Engineer: The target is a bacterial acyl carrier protein: MFDRVSAIISKQLDIDKGTITPESRLIEDLKADSLDVVELIMDLEQEFGIEIPDDELPKIRTVGDIVGYINNK

The starting binder is a nanobody, numbered sequentially along its chain: QVQLQESGGGLVQAGESLRLSCAASGGRIIFAIMGWFRQAPGKEREFVASIDLLTGDTYAMDFVKGRFTISRDNSKNTLYLQMNSLKPEDTAVYYCAAARSNRLELRPEEVDYWGQGTQVTVSS

Modelled complex:
Amino acid sequence: MFDRVSAIISKQLDIDKGTITPESRLIEDLKADSLDVVELIMDLEQEFGIEIPDDELPKIRTVGDIVGYINNK
Amino acid sequence: QVQLQESGGGLVQAGESLRLSCAASGGRIIFAIMGWFRQAPGKEREFVASIDLLTGDTYAMDFVKGRFTISRDNSKNTLYLQMNSLKPEDTAVYYCAAARSNRLELRPEEVDYWGQGTQVTVSS
Repeated sequence: MFDRVSAIISKQLDIDKGTITPESRLIEDLKADSLDVVELIMDLEQEFGIEIPDDELPKIRTVGDIVGYINNK
Repeated sequence: QVQLQESGGGLVQAGESLRLSCAASGGRIIFAIMGWFRQAPGKEREFVASIDLLTGDTYAMDFVKGRFTISRDNSKNTLYLQMNSLKPEDTAVYYCAAARSNRLELRPEEVDYWGQGTQVTVSS
């Protein structure tokens, strides 16, 4: 799961997949802005066939948060 | 489609306060920015204030800074504008706006969804 998520993030943000860890923060570490995060979430929802609730979106801060949410579905 | 509905407008005296609400409905709401614009008679629609829905960062134009506070209640999917120390020049139709944008200071062309507007009238 982490590898698939990391590949999508690497493509969307144009960063080296090898630098991504579960602790990587989307905004602070990977330098995404809020629009990048919104677009990434939409792509992840489409790829994994999920819908992340609106009240959960502000709680997603790290790559691990994304992977954890997908795994619990 | 996402629908935005404003409420809370009305007639008040200068120096009084109003709280505007914007309820979002009609679908999944994935926007980075929500905010408020206003339009006085004979003038163009102007940006007032915004909030980043993921970070909680806010921005307000200088002409309302310190008087208006924007906030959001995620559990109710509602955007608020607390307007204090109202002046006659604040008289306008206030519009809720939602945008996929990478900046807090929105331009009208960046807005994906508009509300229908609520009238605020401040008398001297």

Where is the site?

Analyst: It spans the target's helical residues I27, S34, L35, V37, V38, I41, M42, E45, L57 and P58, and loop residues D33, E51, I52, D54 and I60. The starting nanobody has no reliable placement on it. All structures and binding effects here are computed, and none of these binders has been made or assayed.

Engineer: What do I to L at position 29 and L to W at position 54 do?

Analyst: They bring a predicted gain and become the baseline. A defined complex appears, with CDR1's L29 against target D54 and CDR2's W54 across target S34, V37, V38, I41 and L57. A broad indole plausibly suits that mostly hydrophobic patch, though neither replacement is isolated.

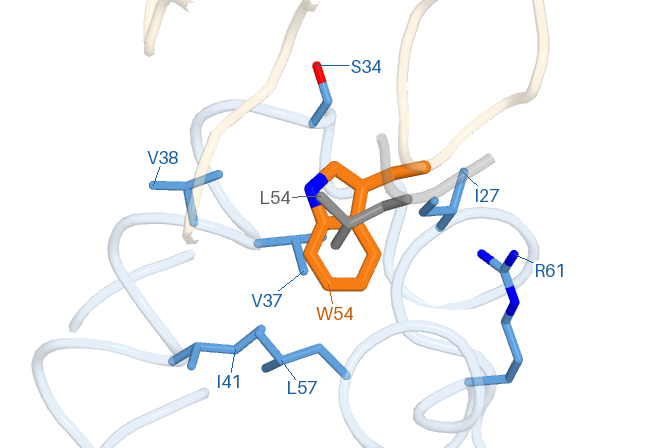
L to W at position 54 near target V37, V38, I41 and L57, with the old side chain gray, the new one orange and the target blue. In every panel, a dashed line is a polar contact in that particular model; the text counts only contacts that most of the models share.

Engineer: How about R to Q at position 28 and A to G at position 32, both in CDR1?

Analyst: Predicted binding is sharply reduced, so the baseline stays. R28 forms salt bridges with target E45 and D54, and A32 rests on target S34, but the variant has no dependable pose. Either the missing charge or glycine's flexibility could be responsible.

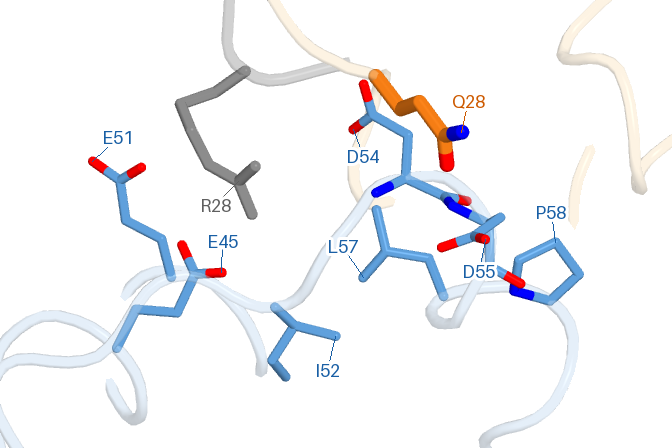
R to Q at position 28, overlaid on the baseline pose near target E45, E51 and D54.

Engineer: And I to L at position 30 with W to I at position 54?

Analyst: Predicted binding is about unchanged, and the pair is not adopted. CDR1's L30 keeps target M42 but lets go of V38, while the binder's smaller I54 no longer reaches I41 or L57. CDR3 contacts with target L35 and M42 also vanish. The contacts don't explain why this costs so little.

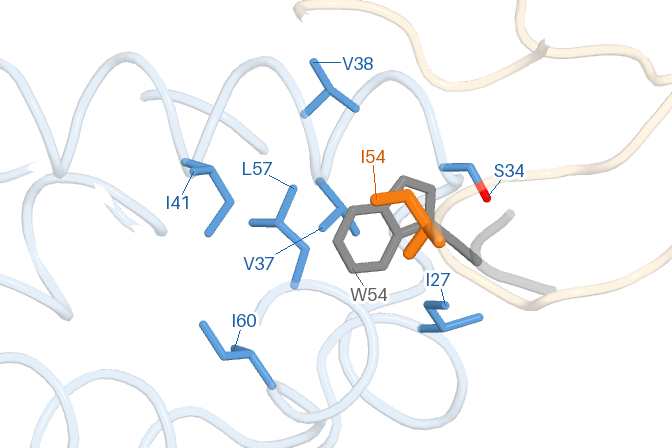
W to I at position 54 near target V37, V38, I41 and L57.

Engineer: What follows from R to V at position 28 and R to W at position 100?

Analyst: A large predicted loss leaves the baseline in place. The binder's R28 engages the acidic patch and CDR3's R100 lies against target M42, whereas the variant cannot be placed reliably. Valine offers no side-chain hydrogen bonds and tryptophan may be too bulky, so either could contribute.

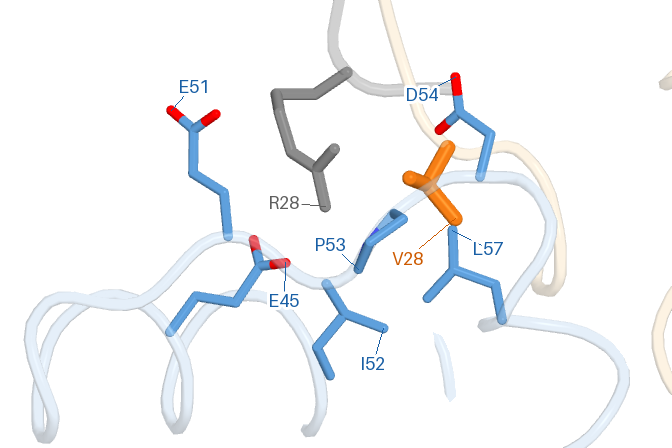
R to V at position 28, overlaid on the baseline pose near target E45, E51 and D54.

Engineer: Suppose R to Q at position 28 comes with I to L at position 30.

Analyst: Predicted binding improves, and this is the new baseline. The binder's Q28 trades the salt bridges for a hydrogen bond to target E45, retaining E51 and the hydrogen bond to I52's backbone. L30 adds target I41 and L57 to V38 and M42, perhaps fitting the hydrophobic surface better. Since glutamine is tolerated here, suspicion for the earlier loss shifts toward glycine at 32.

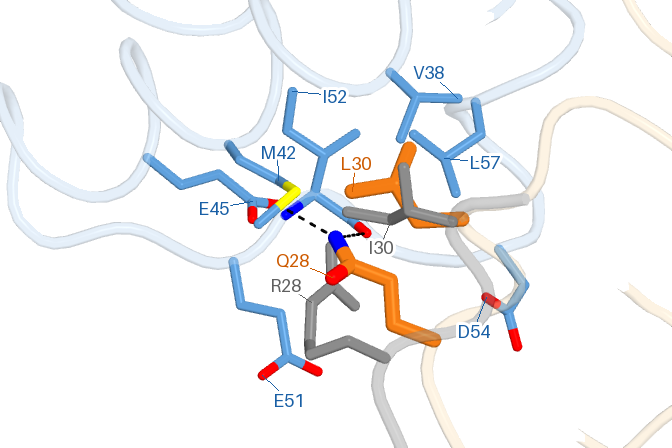
R to Q at position 28 and I to L at position 30 near target V38, M42, E45 and L57.

Engineer: What about D to S at position 52 and R to M at position 100?

Analyst: The predicted loss is severe, and both are discarded. CDR2's D52 hydrogen-bonds to target S34 and R100 lies on target V38 in the baseline; the variant has no settled pose. Serine may be too short to keep that bond, and methionine drops a positive charge facing an acidic protein.

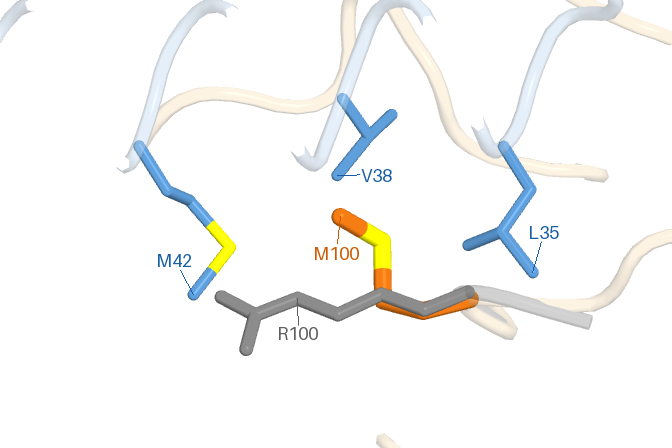
R to M at position 100, overlaid on the baseline pose near target L35, V38 and M42.

Engineer: Take S to T at position 101 and D to L at position 112, in CDR3.

Analyst: This is a predicted gain, and both carry forward. The binder's T101 grazes target S34 and L35, where serine has no lasting contact. Position 112 stays off the target either way. Removing a negative charge may help, but the contacts explain little.

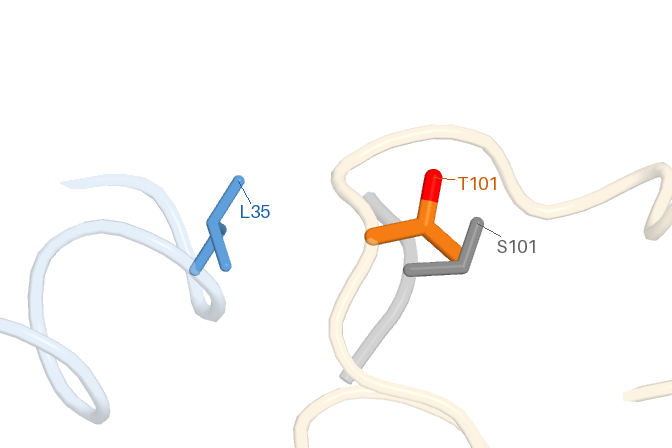
S to T at position 101 near target L35.

Engineer: How do L to S at position 29 and N to Y at position 102 fare?

Analyst: Predicted binding falls steeply, so neither stays. In the baseline, L29 lies against target D54 and hydrogen-bonds to it through its own backbone, while CDR3's N102 meets target L35. The variant's placement is uncertain. Serine may support CDR1 less well, or tyrosine may crowd CDR3.

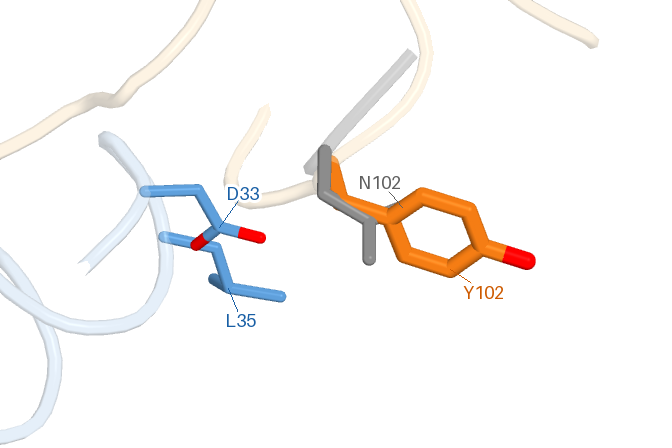
N to Y at position 102 near target D33 and L35.

Engineer: What happens with Q to R at position 28 and W to L at position 54?

Analyst: Predicted binding is greatly reduced, and the baseline holds. The binder's R28 makes salt bridges with target E45, E51 and D54, but its L54 keeps only S34 and V37. L30 also loses target V38, I41 and L57. The added charge pairs apparently cannot make up for the lost hydrophobic packing.

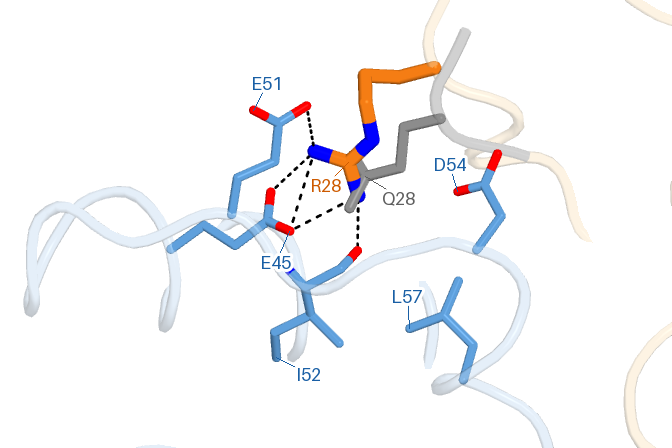
Q to R at position 28 near target E45, E51 and D54.

Engineer: Consider L to V at position 29 with N to F at position 102.

Analyst: They cause a large predicted loss and are dropped. L29's contacts with target D54 and N102's with target L35 give way to an unresolved pose. An aromatic ring at 102 again accompanies a loss, but so does a shorter residue at 29, leaving the cause open.

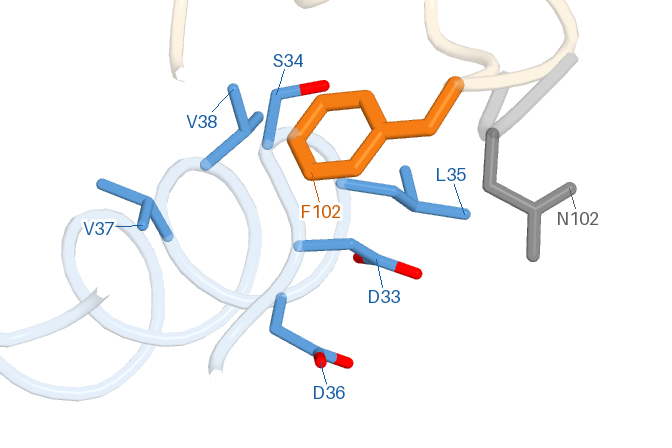
N to F at position 102, overlaid on the baseline pose near target D33, S34 and L35.

Engineer: And D to P at position 52 with T to M at position 101?

Analyst: Predicted binding is much reduced, so the baseline remains. No reliable pose emerges. Proline cannot reproduce D52's hydrogen bond to target S34 and may distort CDR2, while methionine adds length where T101 only brushes target S34 and L35.

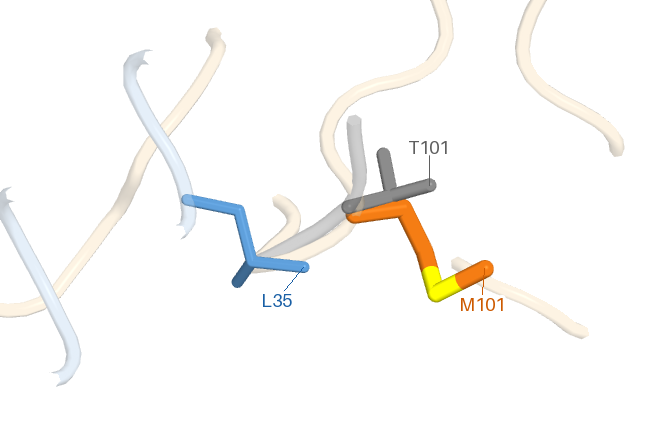
T to M at position 101, overlaid on the baseline pose near target L35.

Engineer: What comes of L to Y at position 30 and W to V at position 54?

Analyst: The result is a heavy predicted loss, and neither is kept. The binder's L30 and W54 share target V38, I41 and L57, and replacing both leaves no convincing placement. Valine probably covers too little of that patch, and tyrosine may not fit leucine's space.

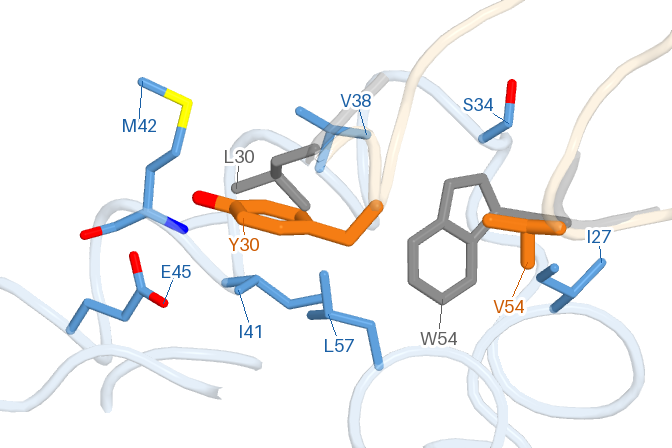
W to V at position 54 and L to Y at position 30, overlaid on the baseline pose near target V38, I41 and L57.

Engineer: How about L to Y at position 29 with W to I at position 54?

Analyst: Predicted binding drops sharply, leaving the baseline as it is. The binder's Y29 preserves leucine's contacts with target D54. Its I54, however, misses I41 and L57, and L30 loses both along with V38. Tryptophan may help seat L30, although isoleucine's earlier neutral showing suggests its cost depends on context.

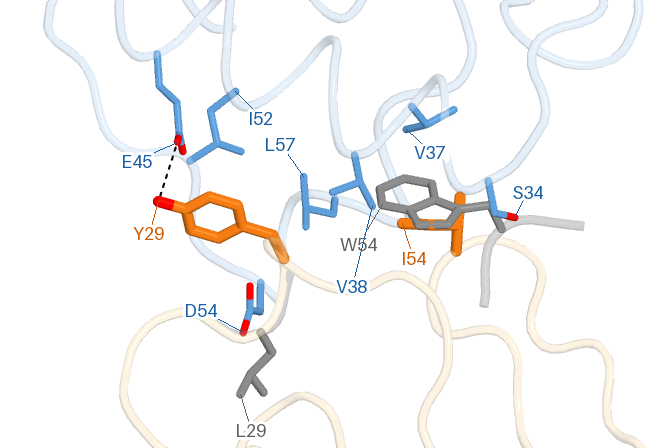
W to I at position 54 and L to Y at position 29 near target V38, D54 and L57.

Engineer: What do T to A at position 55 and T to L at position 101 do?

Analyst: Predicted binding is reduced, and the pair is set aside. CDR2's T55 rests on target I27, which alanine only skims. The binder's L101 just brushes target L35, and N102 loses that residue. Framework N74 gains target P58, but apparently this does not offset the looser edges.

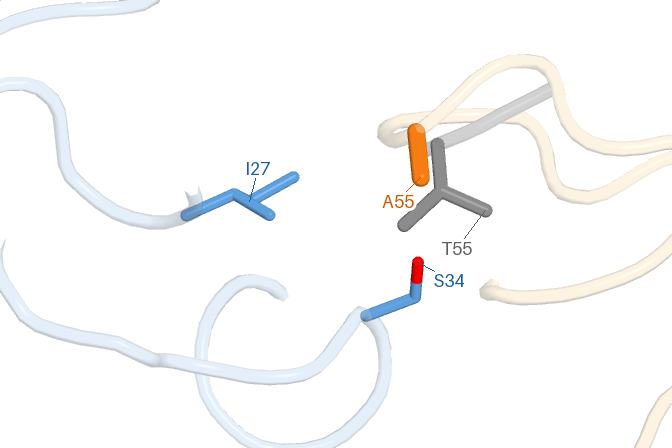
T to A at position 55 near target I27 and S34.

Engineer: Take F to V at position 31 and L to V at position 53.

Analyst: Predicted binding is improved, making this the baseline. CDR1's position 31 only grazes target V38 before and after, and CDR2's position 53 has no persistent target contact. L29 even stops packing against target D54, and L30 against M42. The contacts don't account for the gain; smaller side chains may let the loops settle better.

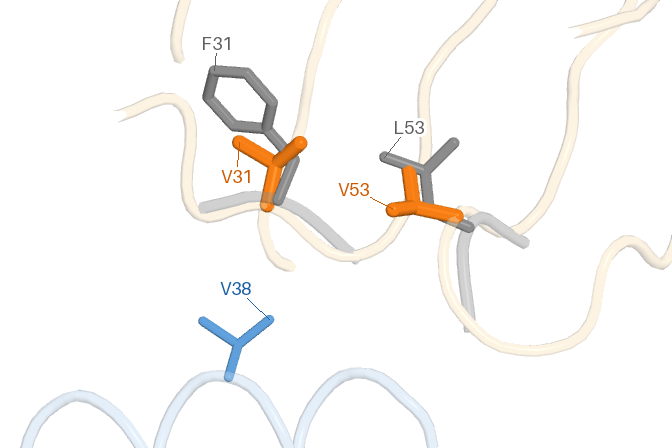
F to V at position 31 and L to V at position 53 near target V38.

Engineer: What about D to L at position 52 and R to I at position 100?

Analyst: A large predicted loss rules them out. D52 hydrogen-bonds to target S34 and R100 lies across target V38 and M42, but the variant has no trustworthy pose. Every replacement at either position accompanies such a loss, suggesting both residues matter, though neither is changed alone.

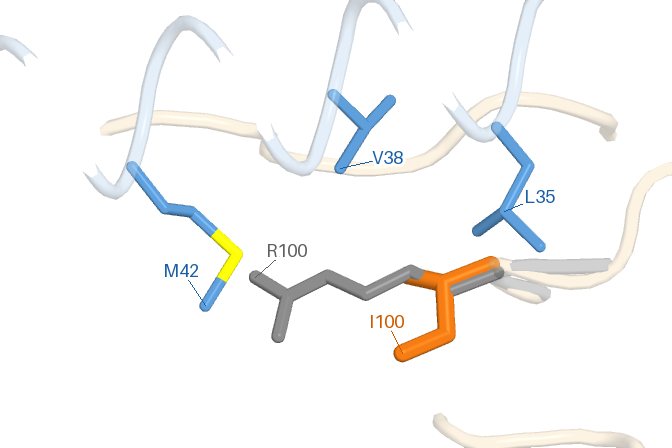
R to I at position 100, overlaid on the baseline pose near target L35, V38 and M42.

Engineer: And V to F at position 31 with W to L at position 54?

Analyst: Predicted binding is far lower, and the baseline stands. The binder's F31 grazes target V38 just as valine does, while its L54 retains only V37. T55 loses target I27, though R100 picks up L35. The shrunken footprint at 54 is the likelier cause.

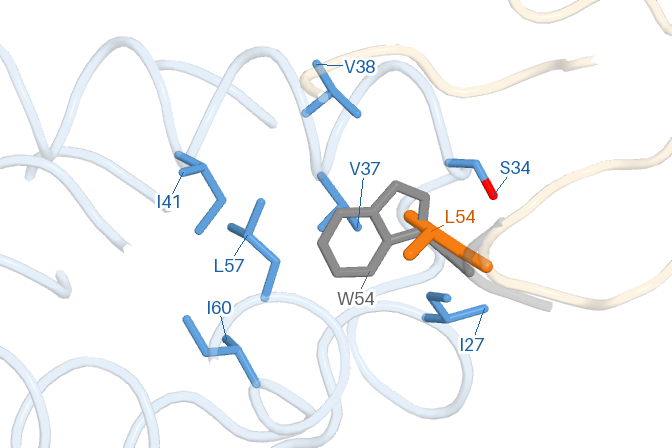
W to L at position 54 near target V37, V38, I41 and L57.

Engineer: Which design comes out best overall?

Analyst: It carries L29, W54, Q28, L30, T101, L112, V31 and V53, with a confidently modelled interface and a large predicted gain over the start.

Its sequence is: QVQLQESGGGLVQAGESLRLSCAASGGQLLVAIMGWFRQAPGKEREFVASIDVWTGDTYAMDFVKGRFTISRDNSKNTLYLQMNSLKPEDTAVYYCAAARTNRLELRPEEVLYWGQGTQVTVSS

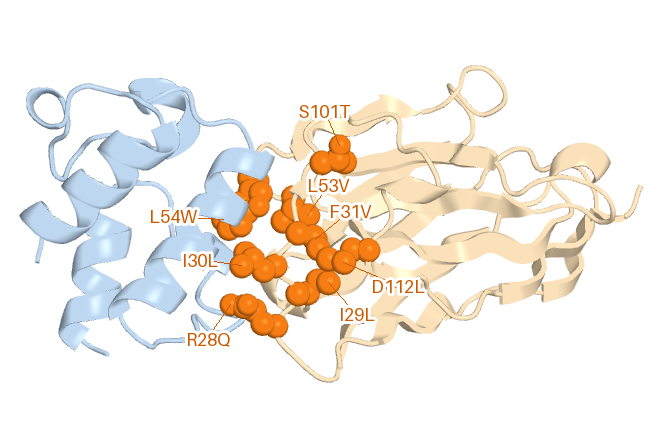
The final complex, with the target pale blue, the binder pale orange and side chains that differ from the start as orange spheres.

Engineer: What does this target want from a binder?

Analyst: The predictions favor broad hydrophobic cover of target V37, V38, I41 and L57, supplied by tryptophan at binder position 54 with leucine at 30 alongside. At 28 they favor a long polar side chain reaching target E45 and the I52 backbone, with no need for a charge. Position 29 contributes a backbone hydrogen bond to target D54.

Around that core, they favor keeping the binder's D52 and A32 at target S34, T55 at I27, R100 across V38 and M42, and N102 at L35. Modest side chains suit 31, 53 and 101. They disfavor shrinking 54, glycine at 32, aromatics at 30 or 102, and replacing D52 or R100, though each of these inferences rests on paired replacements.